# A nanobody against a Bacteroidota integrase-like protein

A tryptophan, with its broad double ring, is the landmark of a mostly helical site on this integrase-like protein from Bacteroidota. The binder is a 122-residue nanobody. Every structure and outcome here comes from prediction rather than measurement, so effects on binding are at best plausible estimates.

Target sequence: MAYNRKNLLTKVVEIQEITLEHTRRGVNQEWIYFHLIFPQYRISKRTYYNYLGTAAKAELKRLNEQPKQGVLF

Starting nanobody: EVQLQASGGGFVQPGGSLRLSCAASGSLSDLFYVGWFRQAPGKEREFVSAIYTRYSSLSYYADSVKGRFTISRDNSKNTVYLQMNSLRAEDTATYYCAPAEPPFFGGEPKYWGQGTQVTVSS

Co-folded model of the target and the binder:
Amino acid sequence: MAYNRKNLLTKVVEIQEITLEHTRRGVNQEWIYFHLIFPQYRISKRTYYNYLGTAAKAELKRLNEQPKQGVLF
Amino acid sequence: EVQLQASGGGFVQPGGSLRLSCAASGSLSDLFYVGWFRQAPGKEREFVSAIYTRYSSLSYYADSVKGRFTISRDNSKNTVYLQMNSLRAEDTATYYCAPAEPPFFGGEPKYWGQGTQVTVSS
């Protein structure tokens, strides 16, 4: 559960960082999706926009700072 | 600032191959994209190919070289390569490498540096 969530959030953060790096330089999101995101990650445009609206960095940080489940045993 | 230097040019017959190198003075990951450009005598400099230096090795090609040229990078050597196959007379030019930016990859670097001459002739 936590492993799969961390893997997903890591991917979402990577997609967000790629997007931000390009939009800061004036590259529009549609170009980014078709030329960078879809070829690499094979996600739909709806999924991509959902990822952009997710607080993935904050959630990943909280998961990384939690005591590991099962490790306490 | 990271500086880029192209090398590896030469004379080759049509259908031949050459591999160009673009050595960076620092980390490739400090750049955005690295592009190859070329300029034939009497013509404007034109885009050839570009590679994204971070996260993934996404690459772009001008239509005139697609399928014949392959751009790649080795970040451990801070070097970008251009493998040129099936060379044609129209590929004759001075080749330069420089920082590039999408979507048009038109570079306006203040200093292009020295290029490397590629001559394709029978």

Residues are numbered sequentially along each chain, not by an antibody scheme. All edits are in the nanobody, mainly recognizing the target through its loops CDR1, CDR2 and CDR3, and each variant is built on and compared with the best design so far.

## The surface around target E21 and H22

What does Y52V/R54Y do in CDR2? The calculation strongly disfavors it. Binder Y52 hydrogen-bonds to target E21 and rests against H22, while binder R54 forms a salt bridge with E21. Valine cannot make that hydrogen bond, tyrosine has no positive charge, and the variant cannot be placed reliably on the target. Either loss could be responsible.

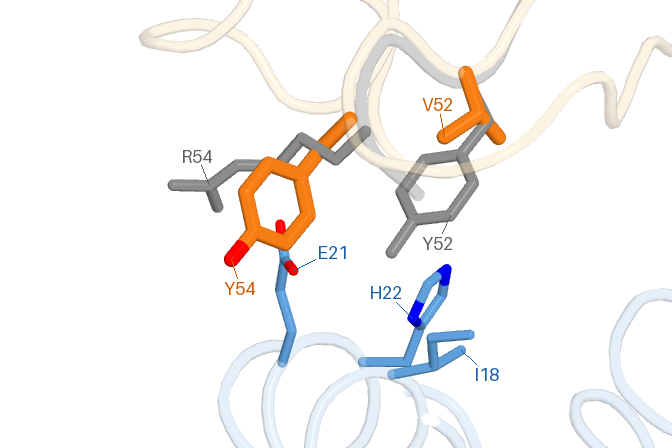
Y52V/R54Y laid onto the earlier design's pose near target I18, E21 and H22, with old side chains gray, new ones orange and target residues blue. Each close-up shows one of several predicted models, with close polar atoms joined by dashes; the description keeps to bonds found in a majority of the models.

How does Y33W/P103M, in CDR1 and CDR3, fare? The calculation is about indifferent to it. Tryptophan keeps the tyrosine's hydrogen bond and ring contact with target H22 and also reaches L36. Methionine gives up the proline's contact with target W31 and only grazes R25, while binder Y55 loses target E14 and binder L58 loses L36. Gains and losses may cancel, and the starting design stays.

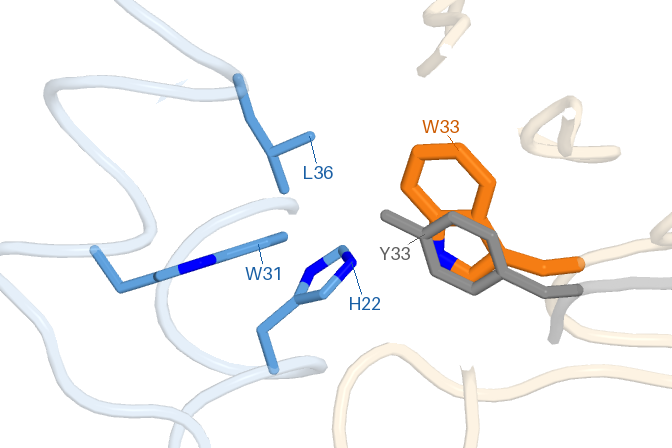
Y33W beside target H22, W31 and L36.

What comes of F32Q/Y33L in CDR1? This pair is heavily disfavored. Binder F32 lies across target E21, H22 and R25, and Y33 bonds to H22. With both rings gone, no dependable binding arrangement emerges. Flat aromatic faces probably suit this patch, though the two edits cannot be separated.

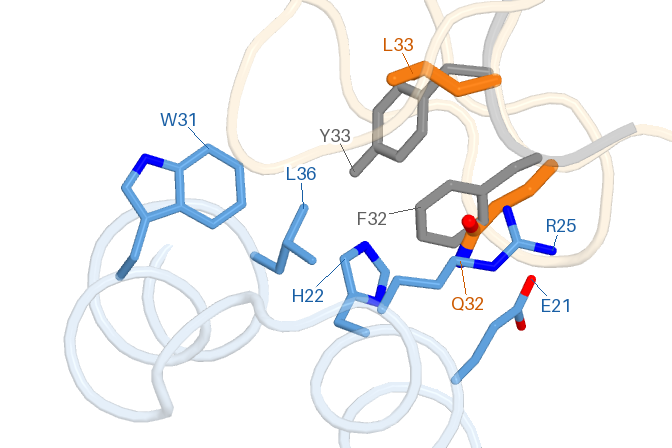
F32Q/Y33L laid onto the earlier design's pose near target E21, H22 and R25.

And F32R/L58Y, in CDR1 and CDR2? It too is strongly disfavored, and its position on the target becomes uncertain. Arginine puts a positive charge where the phenylalanine touched target R25, and tyrosine adds bulk where the leucine met target L36. Repulsion and crowding are both plausible causes.

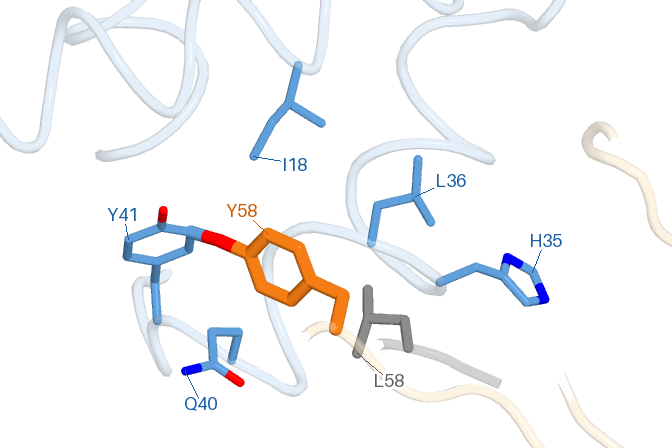
L58Y near target H35, L36 and Q40.

## CDR2 and target Q40

What happens with Y55L/L58A in CDR2? The calculation favors it. Leucine at 55 keeps the tyrosine's contacts with target E17 and I18 but not E14, and alanine at 58 now only brushes target L36. Meanwhile binder S56 gains a hydrogen bond to target Q40. Smaller side chains may let the loop settle differently, although neither edit can be credited alone. Both are carried forward.

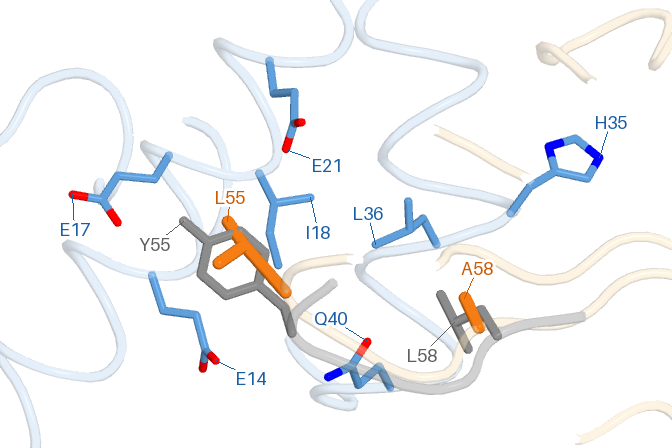
Y55L/L58A with target E14, E17, I18 and L36.

How does S56V, in the same loop, compare? It is favored and becomes the best design so far. The serine's hydrogen bond to target Q40 gives way to valine nestling against I18 and Q40. The backbone of binder S57 now bonds to Q40, and binder R54 no longer sits close to the like charge of target R25. A small nonpolar group seems to suit this spot, with the backbone taking over the polar role.

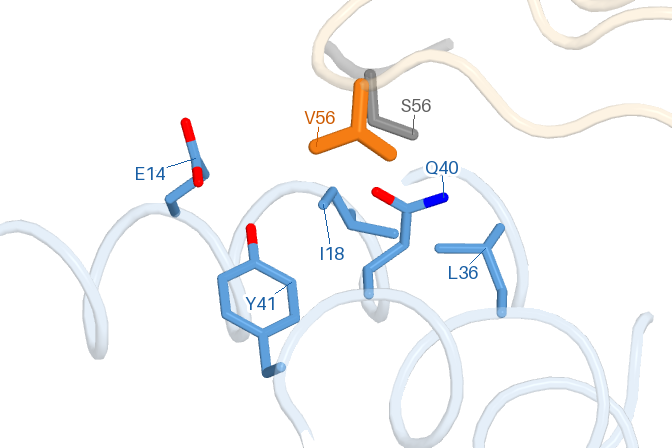
S56V near target I18, Q40 and Y41.

What about V56S/E101G, in CDR2 and CDR3? The calculation disfavors it by a wide margin. The restored serine makes no lasting contact, and glycine abolishes the salt bridge from binder E101 to target R25. The S57 backbone bond also goes, as do the contacts of binder Y52 with target L36 and binder P103 with target W31. Undoing the valine probably explains part of the drop, and losing the charge pair may add to it.

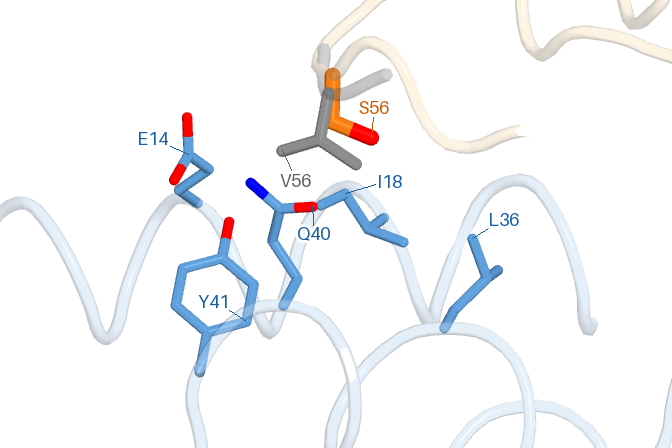
V56S near target I18, Q40 and Y41.

## The positions facing target H22

Where does Y33D/S57D, in CDR1 and CDR2, lead? It is sharply disfavored, leaving no trustworthy model of the complex. Aspartate at 33 removes the ring that lay against and bonded to target H22. At 57, where the backbone bonded to target Q40, it adds another charge that may be costly to shield from water.

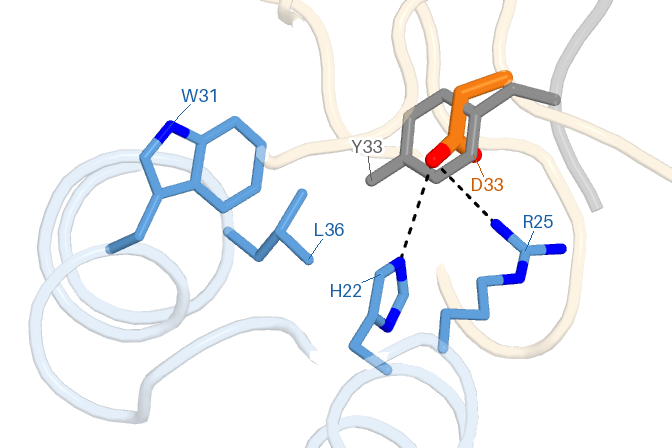
Y33D beside target H22, R25 and W31.

What does Y52S do by itself in CDR2? The calculation strongly disfavors it and cannot settle on a placement. The tyrosine touches target E21, H22 and L36 and hydrogen-bonds to E21. Serine also has a hydroxyl, but on a much shorter side chain, so the ring's surface and reach appear to matter.

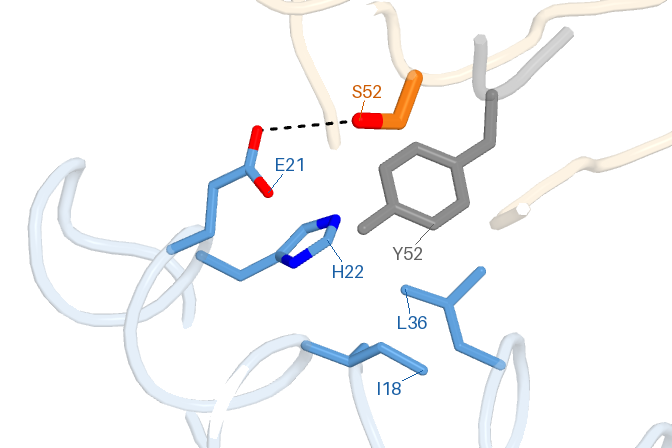
Y52S among target I18, E21, H22 and L36.

How is F32L/E101D, in CDR1 and CDR3, received? It is heavily disfavored. Leucine still meets target E21, H22 and R25 as phenylalanine did, and aspartate keeps the glutamate's salt bridge to R25. Only the contact of binder framework residue Y60 with target W31 disappears. The contacts do not explain so large a drop.

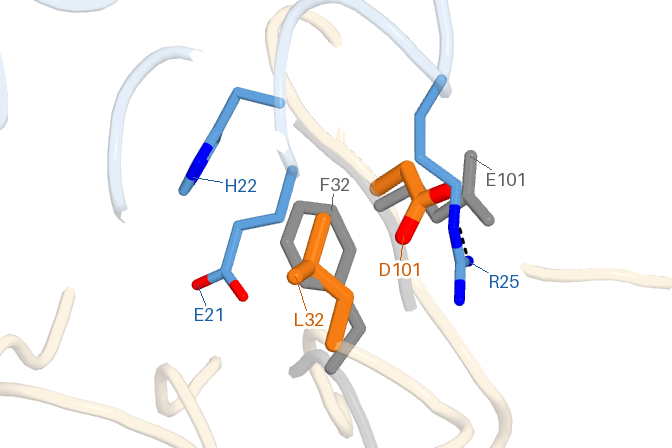
F32L/E101D facing target E21, H22 and R25.

What follows from Y33R alone in CDR1? This edit is strongly disfavored, and the nanobody's placement becomes unreliable. Arginine can donate hydrogen bonds, but it replaces the ring against target H22 with a flexible, charged chain. Since tryptophan was tolerated here in a paired edit, the position probably wants an aromatic ring able to hydrogen-bond.

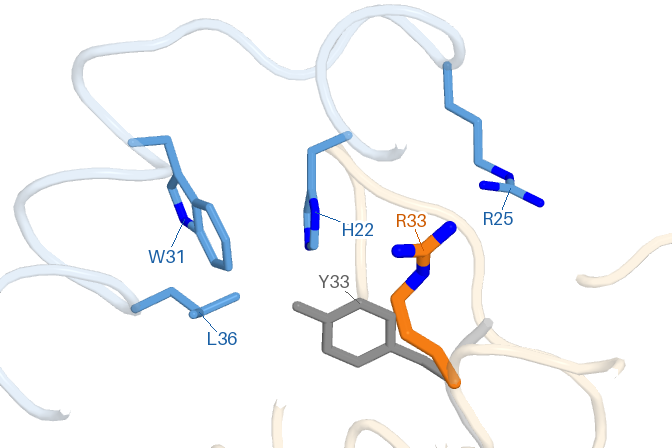
Y33R laid onto the earlier design's pose near target H22, R25 and W31.

## The flanks, from target E14 to W31

What is the effect of L55F/S57P in CDR2? The calculation favors the pair, and both edits are kept. Phenylalanine covers target E14 as well as the leucine's partners E17 and I18. Proline only skims target Q40, and the serine's backbone bond is gone. Binder V56 shifts from target I18 to Y41, binder A58 meets Q40, and binder R54 lies less closely against E21 while keeping its salt bridge. Broader ring contact or a stiffer loop could account for the gain.

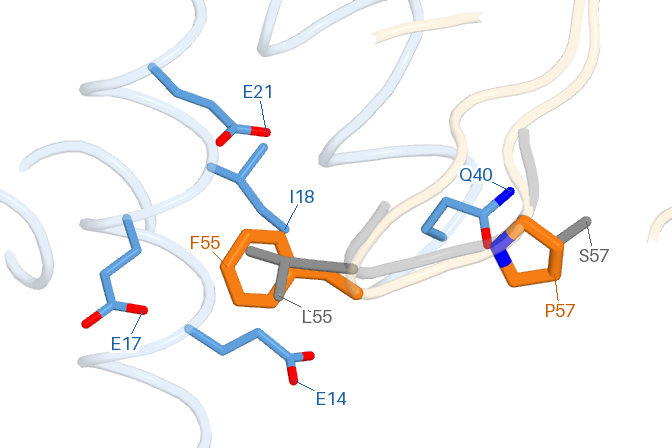
L55F/S57P with target E14, E17, I18 and Q40.

How does R54S/P103F, in CDR2 and CDR3, turn out? It is disfavored by a large margin. Serine hardly reaches target E21, so the arginine's salt bridge is lost. Phenylalanine keeps the proline's contact with target W31 and adds V27, but binder F105 loses W31. The missing charge pair is a likely contributor, though not an isolated one.

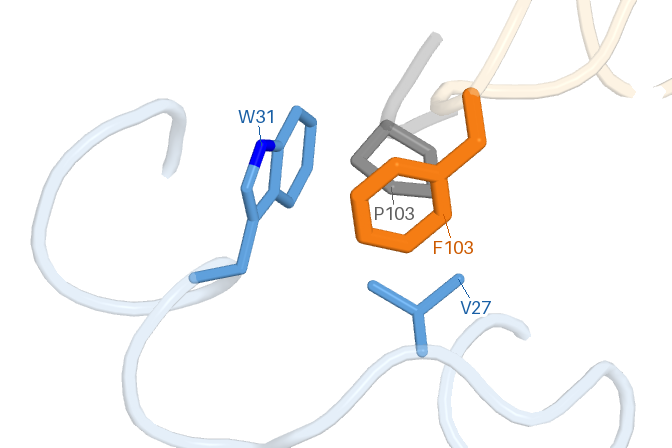
P103F beside target V27 and W31.

And Y52R/P102R, across the same two loops? The calculation strongly disfavors it and finds no convincing fit. Binder Y52 was nestled among target I18, E21, H22 and L36, bonding to E21, and binder P102 lay against target W31. Arginine might pair with E21, but it is probably a poor substitute at these largely nonpolar contacts.

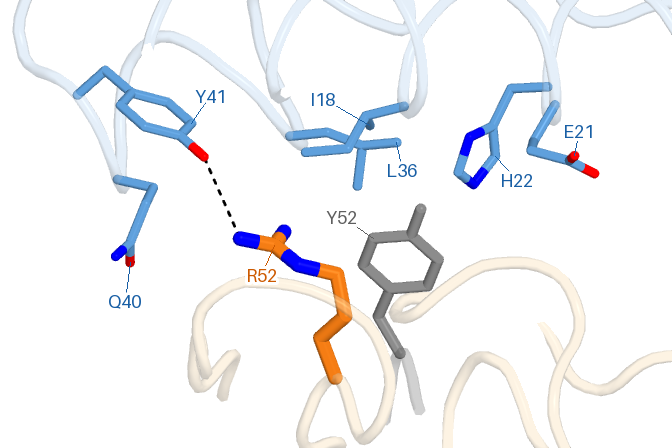
Y52R among target I18, E21, H22 and L36.

What does P102I/P103Y do in CDR3? It is heavily disfavored. Both prolines rested on target W31. Isoleucine keeps that contact and adds V27, while tyrosine moves to target G26 and bonds to its backbone. Binder V56 regains target I18, but Y52 loses L36, A58 loses Q40, and Y60 loses its hydrogen bond to the backbone of target H35. These distant losses suggest that the whole nanobody shifts.

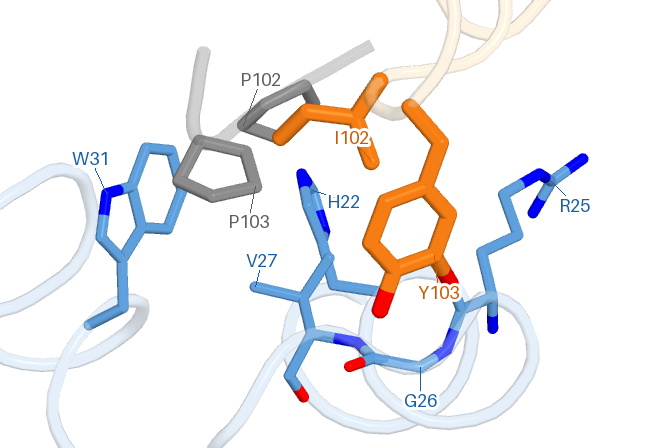
P102I/P103Y near target G26, V27 and W31.

What happens when A58L restores the original leucine in CDR2? The calculation strongly disfavors it. Leucine touches target L36 as well as the alanine's partner Q40, but binder Y52 loses L36, V56 loses target Y41, and Y60 loses target W31. The larger side chain seems to win its contact by displacing its neighbors.

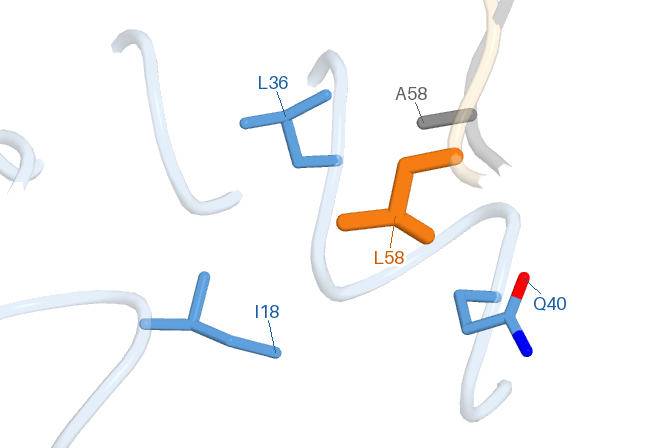
A58L near target I18, L36 and Q40.

## What this target wants

The best design overall carries Y55F/S56V/S57P/L58A, all in CDR2. The calculation favors it greatly over the start and models its interface with confidence.

Final nanobody: EVQLQASGGGFVQPGGSLRLSCAASGSLSDLFYVGWFRQAPGKEREFVSAIYTRFVPASYYADSVKGRFTISRDNSKNTVYLQMNSLRAEDTATYYCAPAEPPFFGGEPKYWGQGTQVTVSS

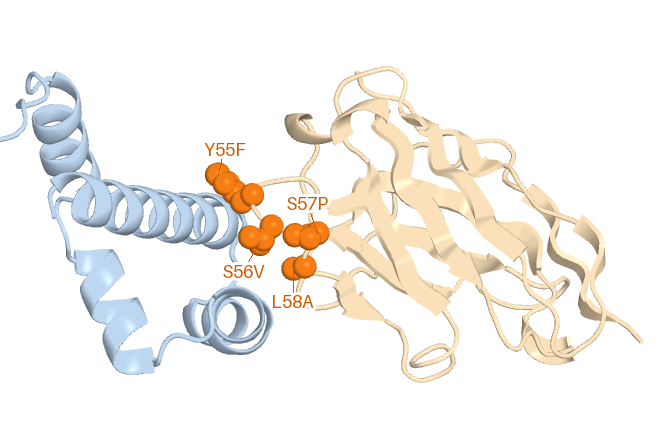
The final complex, with the target pale blue, the binder pale orange and side chains that differ from the start as orange spheres.

The predictions favor an aromatic center on the binder: F32 across target E21, H22 and R25, a hydrogen-bonding ring at 33 facing H22, and Y52 bonding to E21. Single edits support the rings at 33 and 52. The best design also keeps salt bridges from binder R54 to target E21 and binder E101 to target R25, and surrounds target W31 with binder Y60, P102, P103 and F105. Edits to the charges and CDR3 prolines came only in pairs, so their individual worth is less certain.

Along CDR2, the predictions favor valine at 56 and a small residue at 58 near target Q40, with phenylalanine at 55 and proline at 57 as a pair. They argue against shrinking or charging the central rings, removing the salt bridges, and adding bulk that gains one contact at the expense of others.